# A nanobody on the helices of a putative DNA repair enzyme

The starting design was a 117-residue nanobody modelled against a putative DNA alkylation repair enzyme from Bacillota, possibly just one domain of it.

Target: MNIFEIFYASRNEENSKKMAAYMKNKFEFLGIAKHERAKLSKDFLKQHKKDISIDWEFIFKCYDMPEREFHYLALDYILL

Starting nanobody: QVQLVESGGGLVQPGGSLRLSCAASRSIDDFVLMGWYRQAPGKERESVASHTSNRKTDYADSVKGRFTISRDNAKNTVYLQMNSLKPEDTAVYYCTTIDLLEPTYSWGQGTQVTVSS

Predicted starting complex, target first:
């Protein structure tokens, strides 16, 4: 599974609603807490730490998704 | 929403130089990514140069050694210095950013660079 499928498979509707409400419904969420998001993305980020160039299409895809966790994934990737 | 305005494009002979500017409508201190991409007619967009807030800089292989990205935080401006220009550098060049505060990328209208004899 690619990283987008991995994140979607771990979505939690109850947490999604709580996270959205906490942010005054300004953002959509999958419902993945920061600690679990880090675990899910660990291998992906480790693999891409070896990349010599930034994959802009990955960044664009992350920001095309409405869920905030993908935006955080893009930030983690940019800052490797 | 950040507004980005590119300028500095034009017509230049092979081997020439241009400096592109990207003026941002607000402080660039909080931008996590600032970059340039280009698109020629009928081709897909291509990342040219990028600079991250942790000072990583990346260039496309086709421009390494010829192009330099830089920034002036006091002027809220990002630059692309383009030297030793080639006909294959002909494209519309777009500035883009990813903002920590609102993590959506933004881009401007682009500036045309034409390298021709």
């Amino acid at each position: 599974m690619n990283i987008f499928e991995i994140f979607y498979a771990s979505r939690n509707e109850e947490n999604s609603k709580k996270m959205a409400a906490y942010m005054k419904n300004k953002f959509e969420f999958l419902g993945i807490a920061k600690h679990e998001r880090a675990k899910l993305s660990k291998d992906f980020l480790k693999q891409h730490k070896k990349d010599i160039s930034i994959d802009w299409e990955f960044i664009f895809k992350c920001y095309d998704m409405p869920e905030r966790e993908f935006h955080y994934l893009a930030l983690d990737y940019i800052l490797l | 929403q950040v507004q980005l305005v590119e300028s500095g494009g034009g017509l230049v002979q092979p081997g020439g130089s241009l400096r592109l500017s990207c003026a941002a409508s607000r402080s660039i201190d909080d931008f996590v990514l600032m970059g340039w991409y280009r698109q020629a007619p009928g081709k897909e967009r291509e990342s040219v140069a990028s600079h991250t807030s942790n000072r990583k800089t990346d260039y496309a292989d086709s421009v390494k050694g010829r192009f330099t990205i830089s920034r002036d935080n006091a002027k809220n401006t990002v630059y692309l210095q383009m030297n030793s220009l080639k006909p294959e550098d002909t494209a519309v060049y777009y500035c883009t950013t990813i903002d920590l505060l609102e993590p959506t990328y933004s881009w401007g209208q682009g500036t045309q660079v034409t390298v021709s004899s």

Numbering runs sequentially along each chain, without an antibody scheme. The binder covered a largely hydrophobic, helical surface. Its S47, S50 and T96 gathered around target W56, while V32 and L33 in CDR1 reached target L75, W56 and I78. In CDR3, I98, P103 and Y105 met target Y63, and CDR2 made hydrogen bonds to the target's backbone.

All structures and binding effects here were computed, and none has been tested experimentally.

## CDR3 and the surface around target Y63

With T52V+S53I+P103A, the binder was predicted to bind about as tightly as the starting design. Replacing proline freed a backbone NH, and binder A103 made a backbone hydrogen bond to target Y63 while touching Y72. Binder E102 bonded to target R68, and V52 reached I54. Lost CDR2 hydrogen bonds and the lost contact between binder V32 and target L75 may have offset these gains. The starting design stayed.

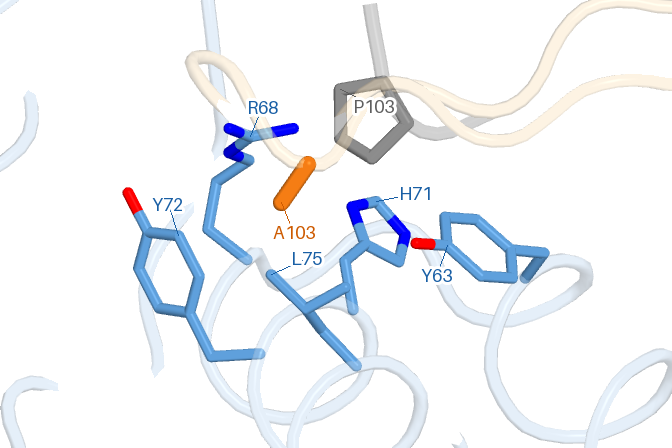
P103A near target Y63, R68 and Y72, with the old side chain gray, the new one orange and target residues blue. Dashes in these pictures mark polar contacts in a single prediction; the text goes by what most predictions agree on, which may be fewer bonds.

If the binder took on V32Y+I98W, the model suggested, its engagement would be impaired. Aliphatic side chains that had rested on target L75, Y63 and I78 became large aromatics. Crowding is plausible, but the mutant could not be placed reliably, and it was dropped.

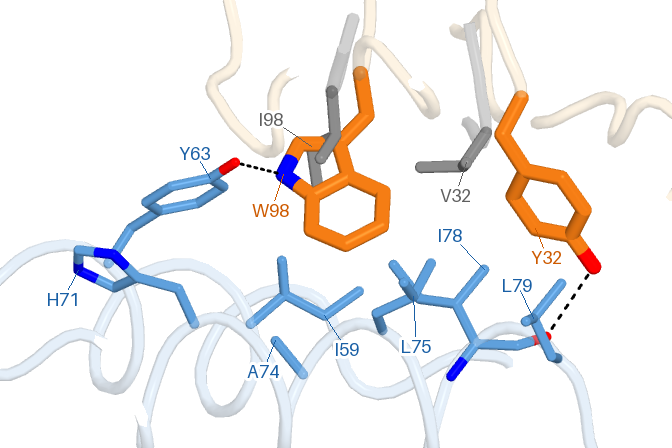
I98W and V32Y beside target Y63, L75 and I78.

Here's what S50F+I98F+P103N+Y105E did: it lowered predicted affinity. The mutations added bulk beside target W56 and I78, and replaced the tyrosine lying on target F60 and Y63 with a charge. No dependable binding arrangement emerged to show which mattered, and the starting design remained.

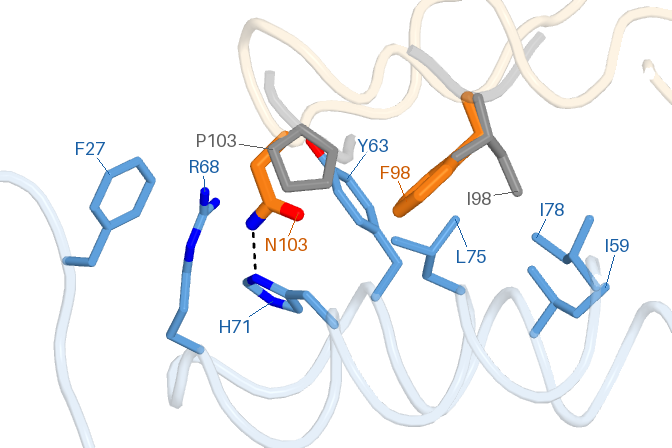
P103N and I98F near target Y63, L75 and I78.

Compared with the starting design, the binder carrying E102D+Y105F showed essentially no change in computed affinity. Binder D102 formed a salt bridge with target R68, where glutamate had made no steady contact. F105 kept the tyrosine's partners and added target W56, which binder T96 lost. An exposed salt bridge may barely repay the cost of shedding water. Neither mutation was kept.

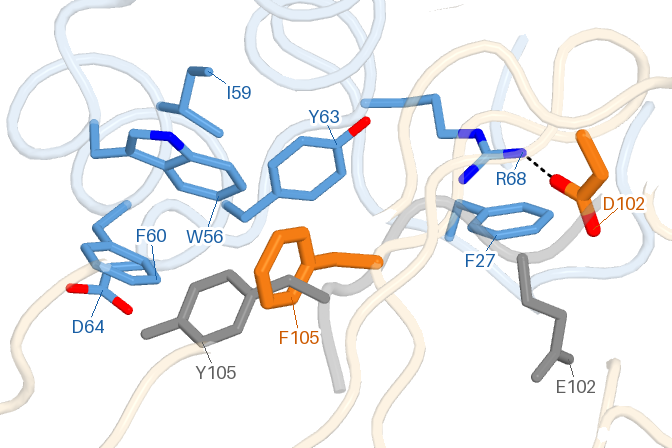
Y105F and E102D with target W56, F60, Y63 and R68.

The change to L100I+T104I left the modelled hold neither tighter nor looser. Binder position 100 lost its faint touch on target L75, position 104 only grazed Y63 and R68, and CDR2 lost hydrogen bonds. These side chains seemed too peripheral to offer much, and the starting design stood.

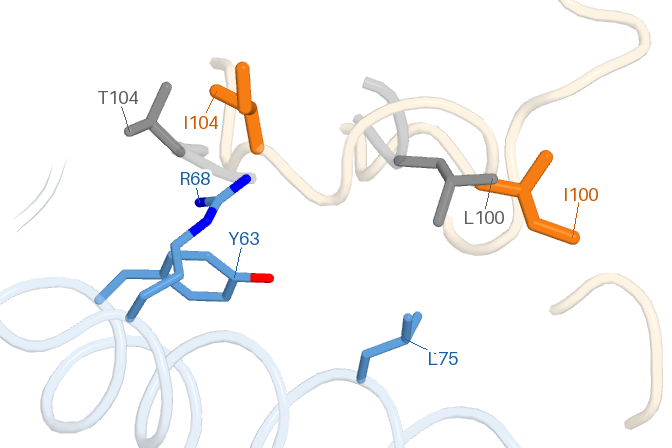
T104I and L100I near target Y63, R68 and L75.

The P103V+Y105L mutant's predicted engagement intensified greatly. Binder P103 had only leaned on target Y63. Valine nestled against H71, Y72 and L75, and its backbone hydrogen-bonded to Y63 and R68. Binder L105 still covered target F60 and Y63, while L100 settled on L75 and E102 bonded to R68.

Alanine at 103 had also allowed backbone bonding without a predicted gain, so valine's fuller packing probably mattered, though L105 may share the credit. Despite losing CDR2 hydrogen bonds, this became the best design so far.

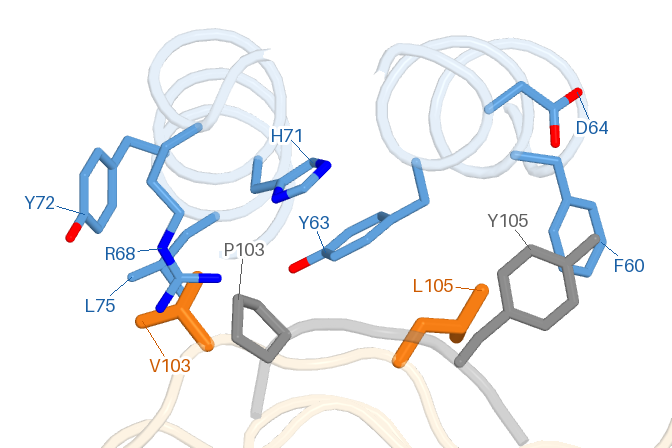
P103V and Y105L among target F60, Y63, R68, H71, Y72 and L75.

## CDR1 and the patch from target W56 to L79

With L33Y+N54Q+L105F, the binder appeared in the model to bind less tightly than the best design so far. Binder Y33 kept target I78 but exchanged W56 for I59. Q54 rested on target L79, giving up asparagine's hydrogen bond to the L80 backbone. F105 had the same partners as leucine, which hints that the cost lay in the other mutations. The mutant was set aside.

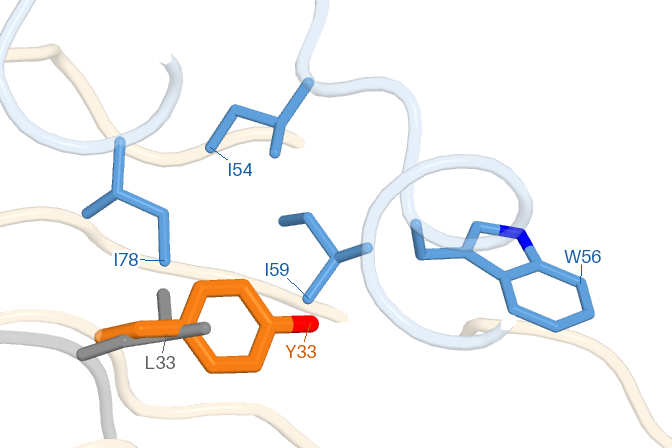
L33Y among target I54, W56, I59 and I78.

Taking on V32H+T104M was expected to impair engagement. Binder V32 had fitted against target L75, I78 and L79, and the more polar histidine lost I78. M104 found target F27, but binder L100 slipped off L75. A compact hydrocarbon probably suited this aliphatic patch better, and V32 and T104 stayed.

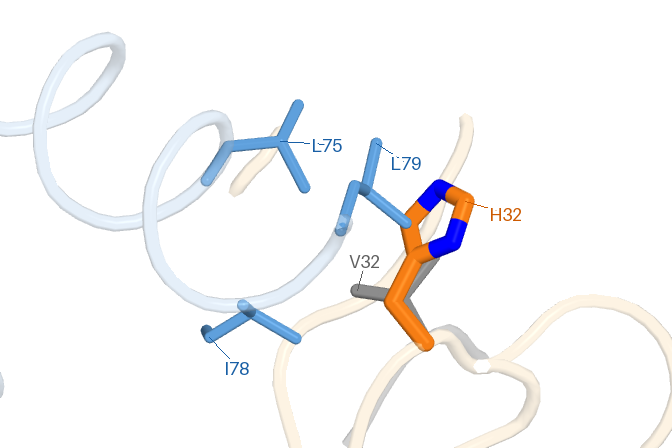
V32H against target L75, I78 and L79.

D58I+I98F+E102L lowered computed affinity. Binder I58 still touched target S53, and L102 retained the backbone bond to R68. F98 added target A74 and L75 to Y63 and I78, but binder T52 lost I78. The ring may have been too bulky despite its wider reach, although the contacts do not settle this. The mutant was discarded.

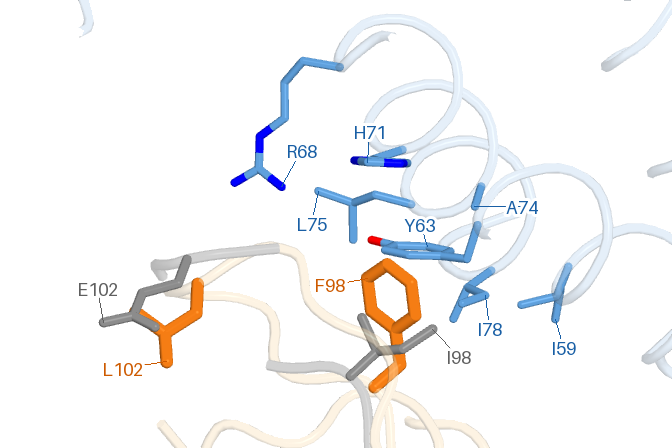
I98F and E102L near target Y63, R68, A74, L75 and I78.

Against the best design so far, L33H+D58E+V103I showed a loss of predicted affinity. Binder H33 lost target I78, and S50 lost W56. I103, just one carbon larger than valine, gave up target H71 and the backbone bond to Y63, suggesting a snug site. A new bond from binder E58 to the target's I54 backbone apparently did not compensate, and nothing was carried forward.

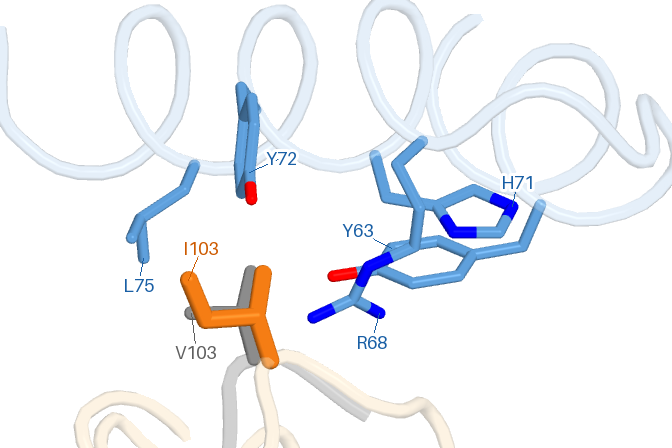
V103I beside target Y63, R68, H71, Y72 and L75.

The change to M34T+I98V made the modelled hold tighter. Binder M34 had no steady target contact, and threonine only brushed W56. The smaller V98 kept both target Y63 and I78. Less bulk may have let the loops sit more comfortably, but the contacts offer little explanation. This became the best design so far.

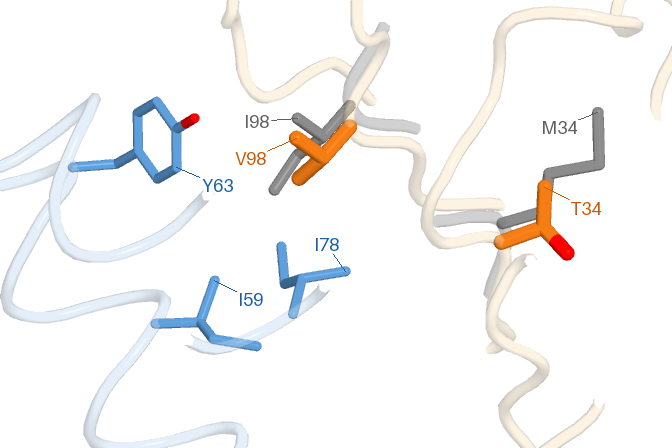
I98V and M34T, shown with target I59, Y63 and I78.

## CDR2 and the hydrophobic center

The T52V+T57A+L100V mutant's engagement likely intensified, according to the prediction. Replacing threonine's hydroxyl with a methyl let binder V52 span target I54 and I78, where T52 had by then touched only I54. A57 made no steady contact, and V100 stayed on target L75.

Binder L33 also reached target I54, and R55 bonded to the I78 and L80 backbone, although V98 lost Y63. T52V had earlier been part of a neutral mutant, so any benefit probably depended on context. All three mutations were kept.

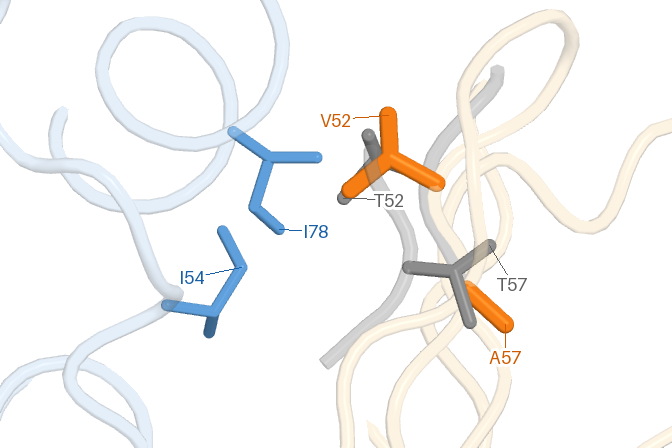
T52V and T57A, shown with target I54 and I78.

With T34M+V52T+V103P, the binder was predicted to bind far less tightly. Each mutation restored a starting residue. Binder M34 lost the light touch on target W56, while T52 kept valine's partners. P103 still met target Y72 and L75 but lost H71 and R68, including the backbone bond. That looks the likeliest cause, though binder R45 also lost a salt bridge to target E57. The reversions were rejected.

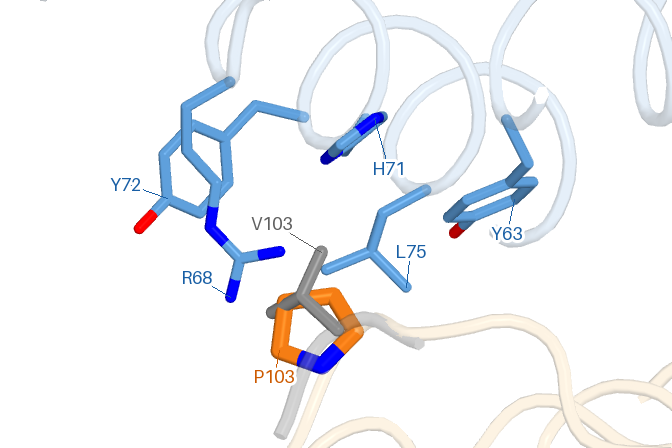
V103P beside target R68, H71, Y72 and L75.

If the binder took on V32L+G35A+V103R+L105I, its computed engagement was severely impaired. The mutations enlarged binder residues facing target I78, L79 and W56, and moved a branch beside F60 and Y63. They also put a long positive side chain next to target R68. Crowding or repulsion could be responsible, but the model found no trustworthy fit, and the mutant was dropped.

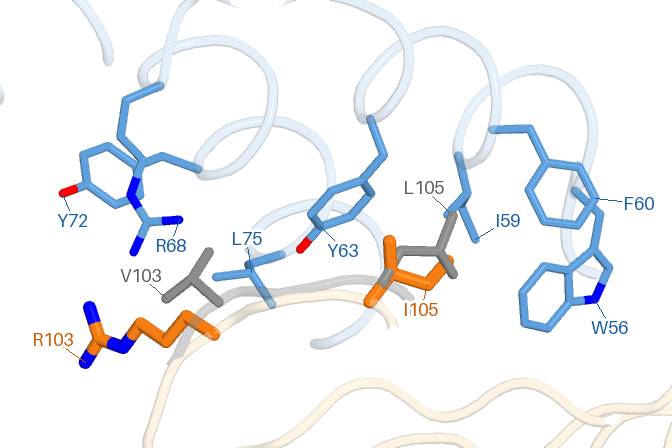
V103R and L105I near target F60, Y63, R68 and Y72.

## The CDR3 rim and the residues facing target W56

E102L+T104S kept predicted affinity about the same. Binder L102 bonded to target R68 just as glutamate had, because the bond came from the backbone. S104, like threonine, only skimmed target Y63, and binder S50 lost its packing against W56. Both side chains seemed replaceable, but the best design so far was unchanged.

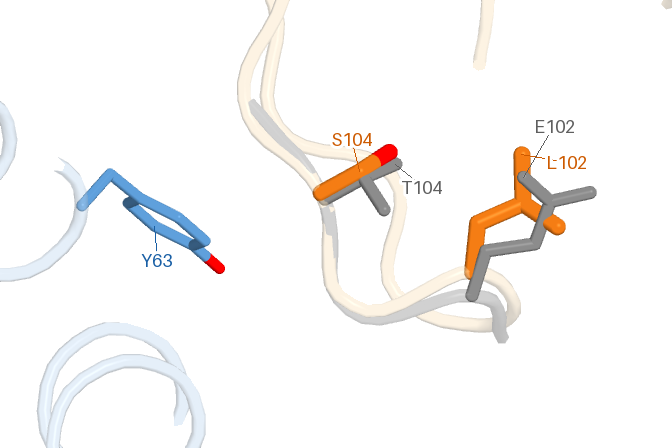
E102L and T104S near target Y63.

Compared with the best design so far, L33K+T34S+E102D+V103I showed a large loss of modelled affinity. Lysine brought a charge to where binder L33 had lain among target I54, W56 and I78, and isoleucine again enlarged position 103. Either could have hurt, but the binder's placement was too uncertain to tell. The mutations were not kept.

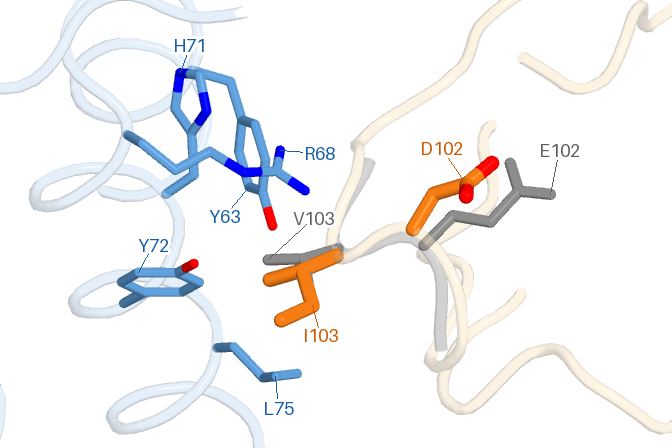
V103I and E102D with target Y63, R68, H71, Y72 and L75.

The change to L33A+S50E+V100K+T104S gave a tighter predicted hold. Binder A33 lost target I54 but kept W56 and I78, and V52 now reached W56. E50, like serine, both touched and hydrogen-bonded to W56. K100 stayed against target L75, presumably through its hydrocarbon stem, and S104 remained peripheral.

Binder R55 gained bonds to the backbone of target D51 and I52, while framework R45 and S47 lost contacts. Shrinking position 33 may have made room for this rearrangement, but no mutation was tested alone. All four were kept.

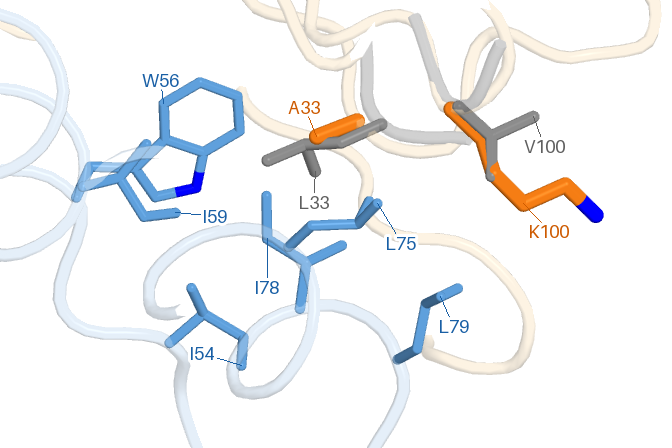
L33A and V100K among target I54, W56, L75 and I78.

## The whole interface

That last mutant was the best overall, with a confidently modelled interface and far stronger predicted binding than the start. It carried L33A+M34T+S50E+T52V+T57A+I98V+L100K+P103V+T104S+Y105L.

Final nanobody: QVQLVESGGGLVQPGGSLRLSCAASRSIDDFVATGWYRQAPGKERESVAEHVSNRKADYADSVKGRFTISRDNAKNTVYLQMNSLKPEDTAVYYCTTVDKLEVSLSWGQGTQVTVSS

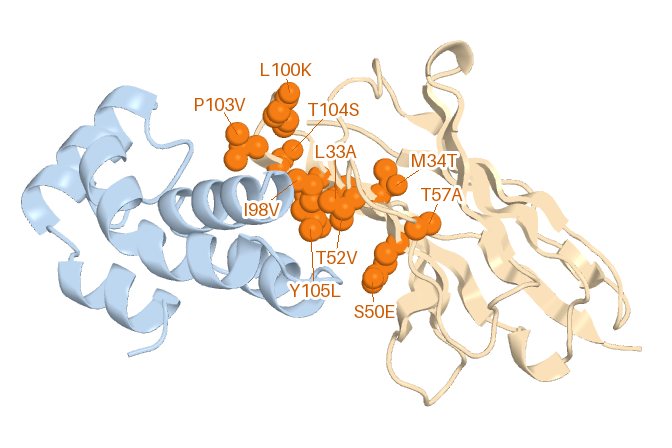
The final complex, with the target pale blue, the binder pale orange and side chains that differ from the start as orange spheres.

## What this target wants

The predictions favor compact hydrophobic side chains across the helical face. The best-supported choice is valine at binder position 103, fitting against target H71, Y72 and L75 while its backbone bonds to R68. Binder V32, A33, V52 and V98 cover target I54, W56, Y63, I78 and L79. L105 lies on target F60 and Y63, with framework Y37 and W107 also meeting F60.

Polar groups fit where they have a partner or can probably reach water: binder E50 bonds to target W56, R55 to the loop backbone at D51 and I52, and K100 rests on L75. Binder positions 102 and 104 tolerate different side chains.

The predictions argue against bulky residues at binder positions 32, 33 and 98, a charge at 33, and a return to proline or anything larger than valine at 103. Because mutations always came in groups, these preferences remain inferences.